# An antibody Fv against a DUF3263 protein

The starting design pairs a heavy and a light variable domain against a DUF3263 domain-containing protein from Actinoalloteichus.

Starting design: VH: EVQLVESGGGLVQPGGSLRLSCAASGYTISNYYINWVRQAPGKGLEWVGDILPSLGHTNYNQNFKDRFTISRDKSKNTAYLQMNSLRAEDTAVYYCARIKRWPFGVNIIAYWGQGTLVTVSS VL: DIQMTQSPSSLSASVGDRVTITCRASESTIDNGIDRLNWFQQKPGKAPKLLIYSASNLHSGVPSRFSGSGSGTDFTLTISSLQPEDFATYYCHQYSLTKDAFGQGTKVEIK

Target: MTTAWPPDDPEEQVAAVRFATSWWRYPGSLEQAARERYGVTGARFWQGINSLITERHVMAALPNECNRLLRLRDRRRVARTRRRGGYRDCG

Predicted structure:
């Protein structure tokens, strides 16, 4: 079933982050599993997850998962910033 | 249309308690953080804290954490600020405000009520 | 905690002047590639009004004479040609994982 991405419902937001950190439990790739559950893959999936892990209620519910994902996000950002600098919100 | 109306302000003696209400209309409060922001006469804006009504999750400015409590009643579409052990320096206009959402996790206080005045004086 | 320092604290200006207000954050405001720095206007007796979000984006209904610039720690609000209705106090604002914070404000007065 396809829903809005990222979800608007706070409980579904927590569930999405838990899903992202449990991907080893799904057959095939996380991207395939995310398409089946949320209707998105690749950069769009991770852009949504990266916006959720800094939500106050998500961090409170899943601190270890959020901190792990933040470390991964920040590692990628440091590598890109060295090469090209930051980016801007298009909206 | 989103509207927020604060009420419950008034004159209270030091050491007293007061509960402010933030009645929301034009939307259901469940999924949007509601914030309390205060402003002492002639001073700047000071964030007090927030609540996510669906989950009851709250965050507080450290300056208030032991004296002020934010709560809600979803059935009344209303958030509350309970203020205890009030002091003269708590005299301020108290605003409630709701976030507006933009893509990529941008959540910013954008819908403000008119404010309610709390005066703490003997 | 992030400290937000505005400069100047107040200024006097005439209608038609170009006005520049700065905001410095004690640490970077960037999260997920977005500056979490916003600008508000407040007139006496009124609630604050959002002008600029995410450093440089004009909020709906805000006149184009307002603009925001900067990134990271140093930000600027510019009013290109000051109008009578622009005499107000301006606040920068940041939000984080656990809290919101406002700068101390910059009062723009009639010269």

Numbering runs sequentially along each chain. Structures and binding effects here are model predictions, and experiments might disagree.

The heavy chain lies against target P10, E11 and H57, with its CDR-H3 reaching Q47 and E55. The light chain meets target T54 and R73, and both chains converge on target R56. Each step modifies the baseline, the best design so far.

## Step 1: heavy L55 and light N32

What follows from L to Y at heavy position 55 with N to G at light position 32? Predicted affinity is lower. In CDR-H2, L55 rests against target P10, E11 and H57, while N32 in CDR-L1 only grazes N50, R73 and R77. The variant has no reliable pose, so neither change can be singled out.

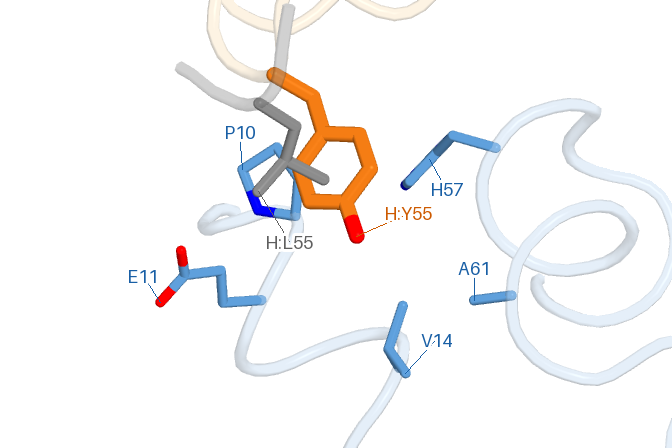
L to Y at heavy position 55 near target P10, E11 and H57, with the old side chain gray, the new one orange and the target blue. Only one of the repeated predictions is pictured each time, with dashes for its possible hydrogen bonds; only those that persist from model to model count as bonds in the text.

## Step 2: heavy Y33

How does Y to L at heavy position 33 fare? Predicted affinity is much lower. This CDR-H1 tyrosine hydrogen-bonds to target H57, including its backbone. Leucine's side chain cannot do so, which may explain why the pose becomes uncertain.

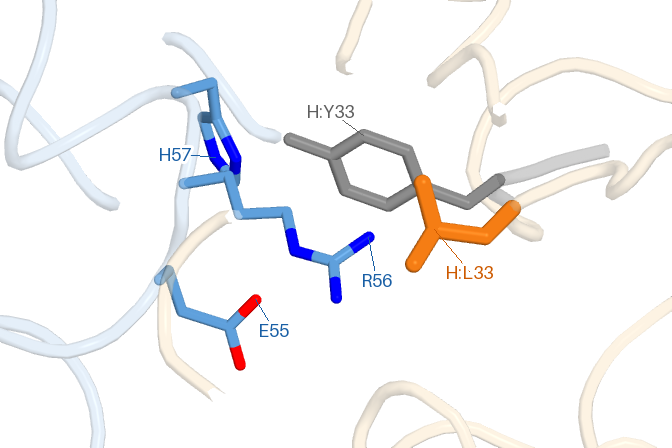
Y to L at heavy position 33, laid onto the earlier pose, near target E55, R56 and H57.

## Step 3: heavy L52

What about L to Y at heavy position 52? Predicted affinity falls sharply. The CDR-H2 leucine sits against target P10 and H57, and tyrosine yields no dependable pose. The spot may favor leucine's particular size and nonpolar shape.

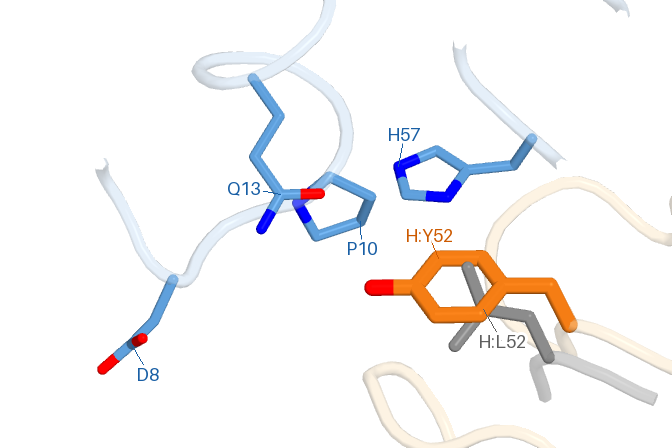
L to Y at heavy position 52 near target P10 and H57.

## Step 4: heavy N31

What does N to K at heavy position 31 do? Predicted affinity is much higher. In CDR-H1, asparagine simply leans on target P10, whereas lysine forms a salt bridge with D8. Its long, positive side chain appears well suited to this acidic loop. K31 joins the baseline.

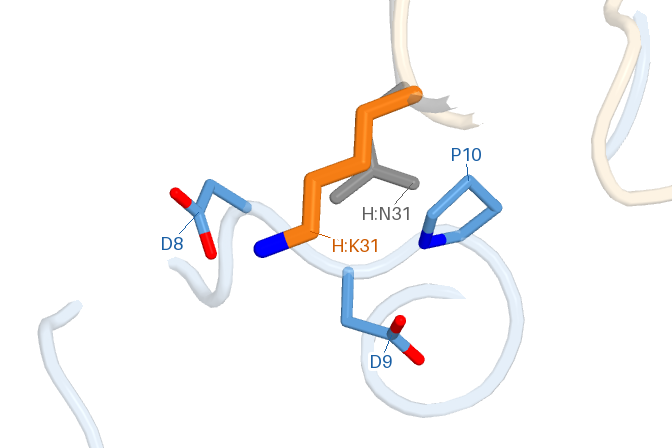
N to K at heavy position 31 near target D8, D9 and P10.

## Step 5: light L97

How does L to Q at light position 97 compare? It gives far lower predicted affinity. The CDR-L3 leucine touches target T54 and M59 and makes a backbone hydrogen bond to R56. Glutamine retains only the T54 contact, suggesting that nonpolar contact with M59 helps seat the loop.

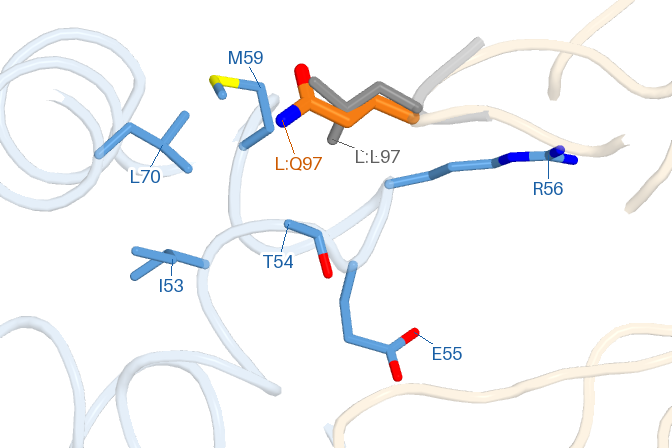
L to Q at light position 97 near target T54, R56 and M59.

## Step 6: heavy Y33

What happens with Y to K at heavy position 33? Predicted affinity is far lower, and the pose is unresolved. Lysine can donate hydrogen bonds, but it seems a poor substitute for a rigid ring that both rests on target H57 and bonds to it.

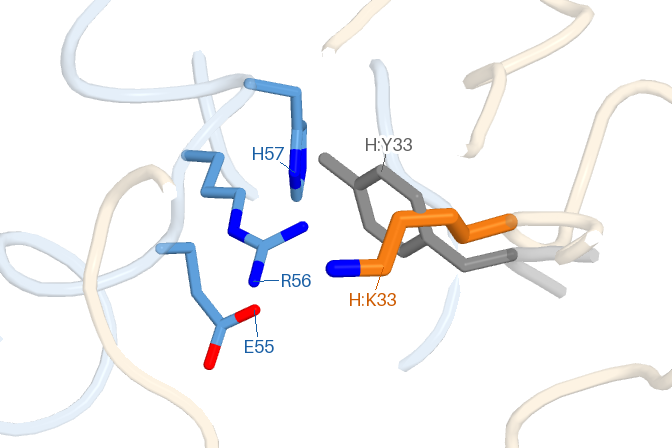
Y to K at heavy position 33 near target E55, R56 and H57.

## Step 7: light R36

What is the effect of R to T at light position 36? Predicted affinity drops steeply. The CDR-L1 arginine hydrogen-bonds to target T54. Threonine may be too short to reach it, though no trustworthy pose is available to check.

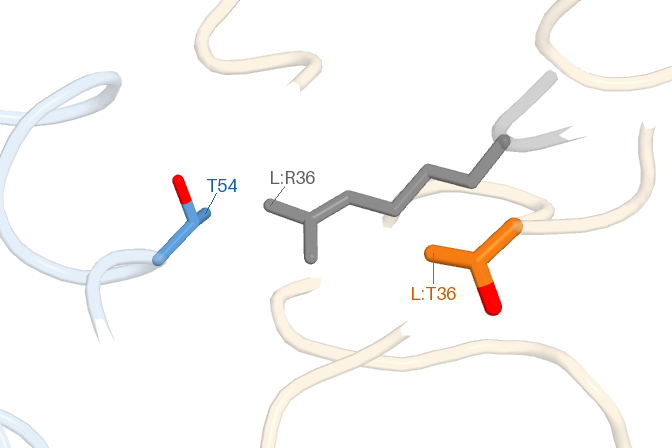
R to T at light position 36 near target T54.

## Step 8: heavy Y33 and light R36

How do Y to F at heavy position 33 and R to I at light position 36 combine? Predicted affinity is much lower. Phenylalanine lacks the hydroxyl for bonding to target H57, and isoleucine has no polar group for T54. With the pose uncertain, either loss could be responsible.

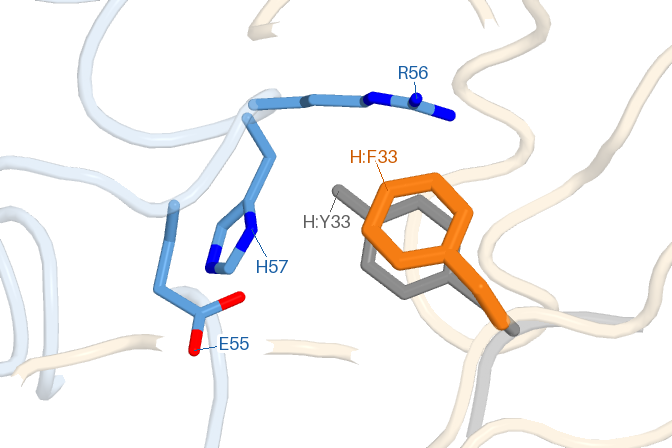
Y to F at heavy position 33 near target E55, R56 and H57.

## Step 9: heavy F104 and light K99

What comes of F to W at heavy position 104 with K to T at light position 99? Predicted affinity is higher. In CDR-H3, phenylalanine meets only target Q47, while the broader tryptophan also covers P6, R44, G48 and Y87. In CDR-L3, threonine preserves lysine's backbone hydrogen bond to R56. The wider contact is a plausible cause, although neither change is tested alone. Both enter the baseline.

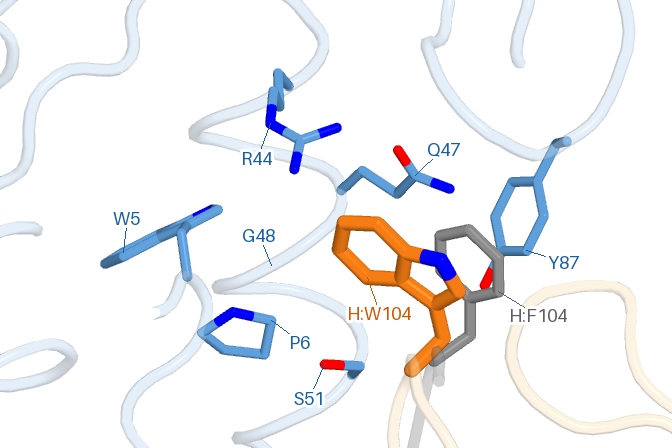
F to W at heavy position 104 near target P6, R44, Q47, G48 and Y87.

## Step 10: heavy K31 and Y33

What about K to R at heavy position 31 with Y to W at heavy position 33? The pair has far lower predicted affinity and no convincing pose. Arginine retains the charge that pairs with target D8, but tryptophan replaces the hydroxyl-bearing ring at H57 with a bulkier one. Earlier results cast suspicion on position 33 without clearing arginine.

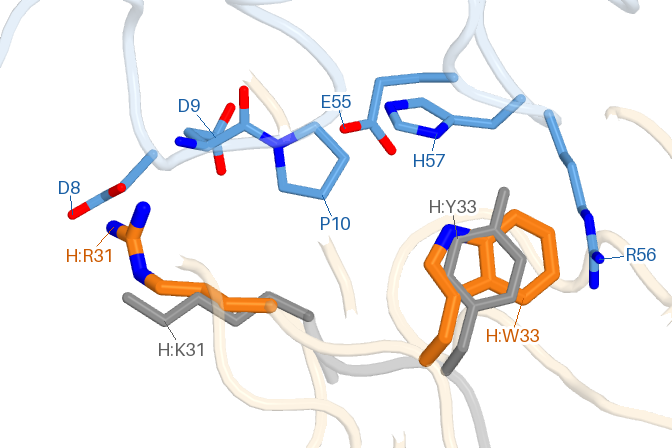
K to R at heavy position 31 and Y to W at heavy position 33 near target D8, P10 and H57.

## Step 11: heavy L55 and R101

How does the design respond to L to N at heavy position 55 and R to N at heavy position 101? Predicted affinity is much lower. N55 gives up leucine's contacts with target P10, E11 and H57 and merely brushes A60. In CDR-H3, N101 still touches D8 but lacks arginine's salt bridge and hydrogen bond to the D8 backbone.

The binder shifts: heavy K31 gains target D9 and E11, and heavy Y32 gains P10. These apparently cannot offset the losses, which include heavy Y33's bonds to H57 and heavy L52's contact with P10.

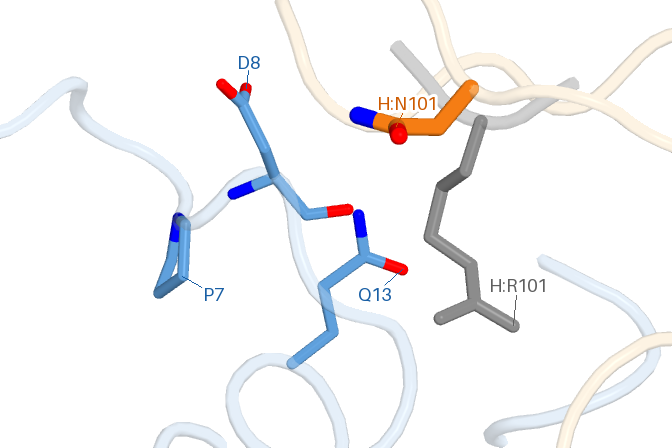
R to N at heavy position 101 near target P7, D8 and Q13, with the old binder laid onto the new pose.

## Step 12: light D31

What does D to G at light position 31 bring? Predicted affinity is far lower. The CDR-L1 aspartate hydrogen-bonds to target T54 and pairs with R73, while glycine makes no lasting contact. As the pose moves, light N32 leaves N50 and R73, and heavy R101 loses its salt bridge to D8. The aspartate may therefore help orient the whole Fv.

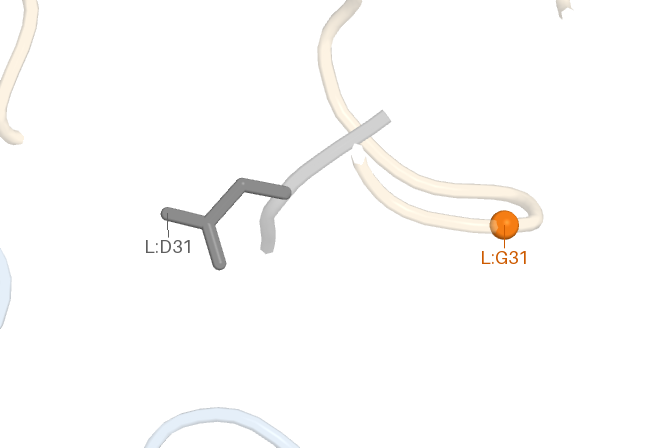
D to G at light position 31, with the old binder laid onto the new pose and no target residue near enough to draw.

## Step 13: heavy L52 and R101

What results from L to N at heavy position 52 with R to K at heavy position 101? Predicted affinity declines steeply, and the pose is unclear. Asparagine removes a nonpolar surface from target P10 and H57. Lysine stays positive but may not reproduce arginine's grip on D8 and its backbone. The effects cannot be separated.

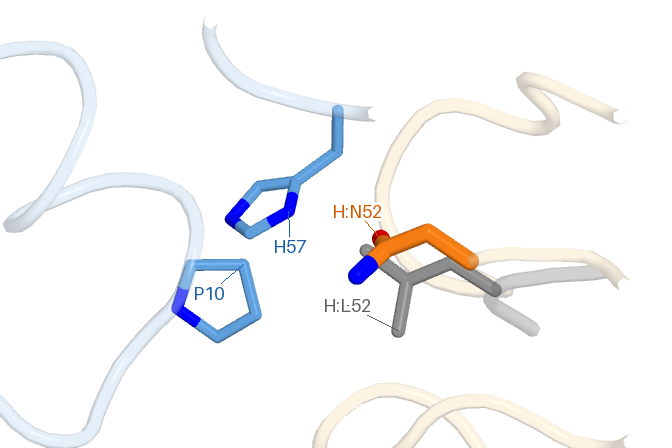
L to N at heavy position 52 near target P10 and H57.

## Step 14: heavy N59 and W104

How do N to W at heavy position 59 and W to H at heavy position 104 perform? Predicted affinity is lower. In CDR-H2, W59 adds target H57 to asparagine's R56 contact, but the smaller H104 abandons tryptophan's broad patch and only skims S51. Heavy L55 also loses P10, and heavy H57 loses target R56 and H57. Either change could contribute.

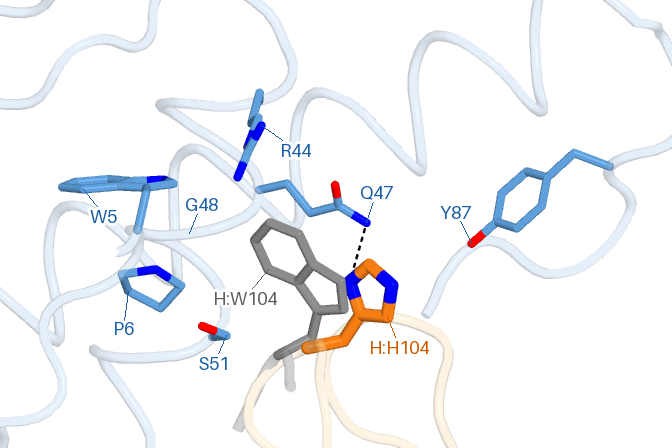
W to H at heavy position 104 near target P6, Q47, G48 and S51.

## Step 15: heavy G105 and light Y95

What happens with G to I at heavy position 105 and Y to R at light position 95? Predicted affinity rises. In CDR-H3, glycine hardly reaches target S51 and E55, whereas isoleucine nestles against both, plus P6 and L52. In CDR-L3, arginine turns tyrosine's faint contact with target R56 into a closer one, despite their like charges. Filling space at 105 may drive the gain, but this is not isolated. Both changes are kept.

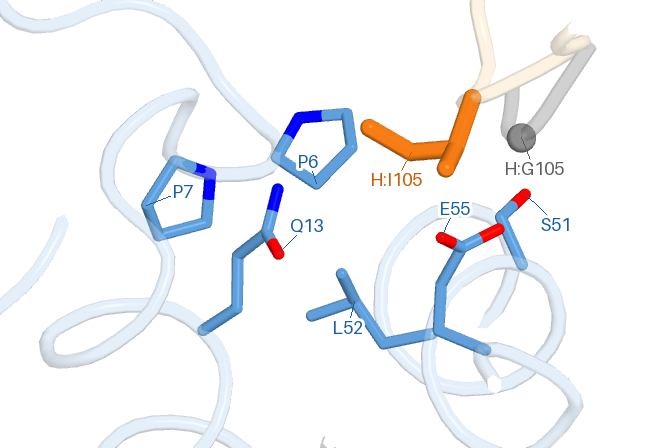
G to I at heavy position 105 near target P6, S51, L52 and E55.

## Step 16: heavy K31 and L52

What follows from K to E at heavy position 31 with L to S at heavy position 52? Predicted affinity is much lower. The binder adopts a different pose, with E31 pairing with target R77 and R88 instead of D8, and S52 hydrogen-bonding to E55 instead of resting on P10 and H57. Charge reversal and lost nonpolar contact could each disfavor the earlier placement.

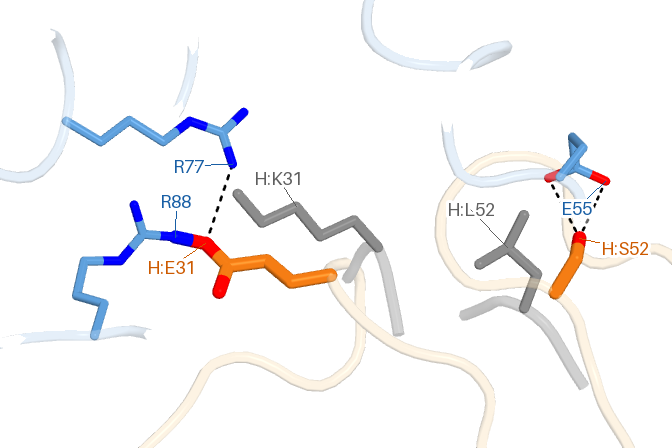
K to E at heavy position 31 and L to S at heavy position 52 near target E55, R77 and R88, with the old binder laid onto the new pose.

## The resulting design

The best design, from step 15, carries heavy K31, W104 and I105 with light R95 and T99. Its predicted affinity is far higher than the start's, and its interface is modelled with confidence.

Final design: VH: EVQLVESGGGLVQPGGSLRLSCAASGYTISKYYINWVRQAPGKGLEWVGDILPSLGHTNYNQNFKDRFTISRDKSKNTAYLQMNSLRAEDTAVYYCARIKRWPWIVNIIAYWGQGTLVTVSS VL: DIQMTQSPSSLSASVGDRVTITCRASESTIDNGIDRLNWFQQKPGKAPKLLIYSASNLHSGVPSRFSGSGSGTDFTLTISSLQPEDFATYYCHQRSLTTDAFGQGTKVEIK

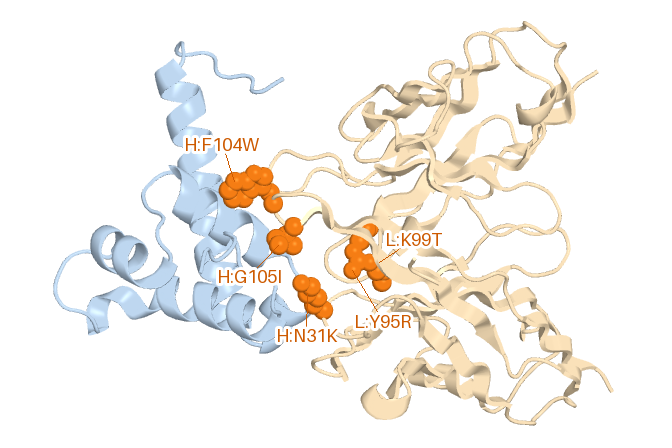
The final complex, with the target pale blue, the binder pale orange and side chains that differ from the start as orange spheres.

## What this target wants

The predictions favor positive side chains, heavy K31 and R101, at target D8. Around target P10 and H57, they favor leucines at heavy 52 and 55 and tyrosine at heavy 33. Bulky heavy W104 and I105 suit the surface around target P6, Q47 and S51, though each arrives with another change.

On the light chain, the favored residues are acidic D31 for target T54 and R73, and nonpolar L97 for T54 and M59. Light R36 also seems worth keeping, although its T54 bond is not evident in the final interface. Target R56 is held by heavy D50, light D100 and the CDR-L3 backbone; the aspartates are untested.

The predictions argue against replacing heavy Y33 or L52, making light 97 polar, or shortening light 31 or 36. New contacts appear to be a poor trade when they come with the loss of these anchors.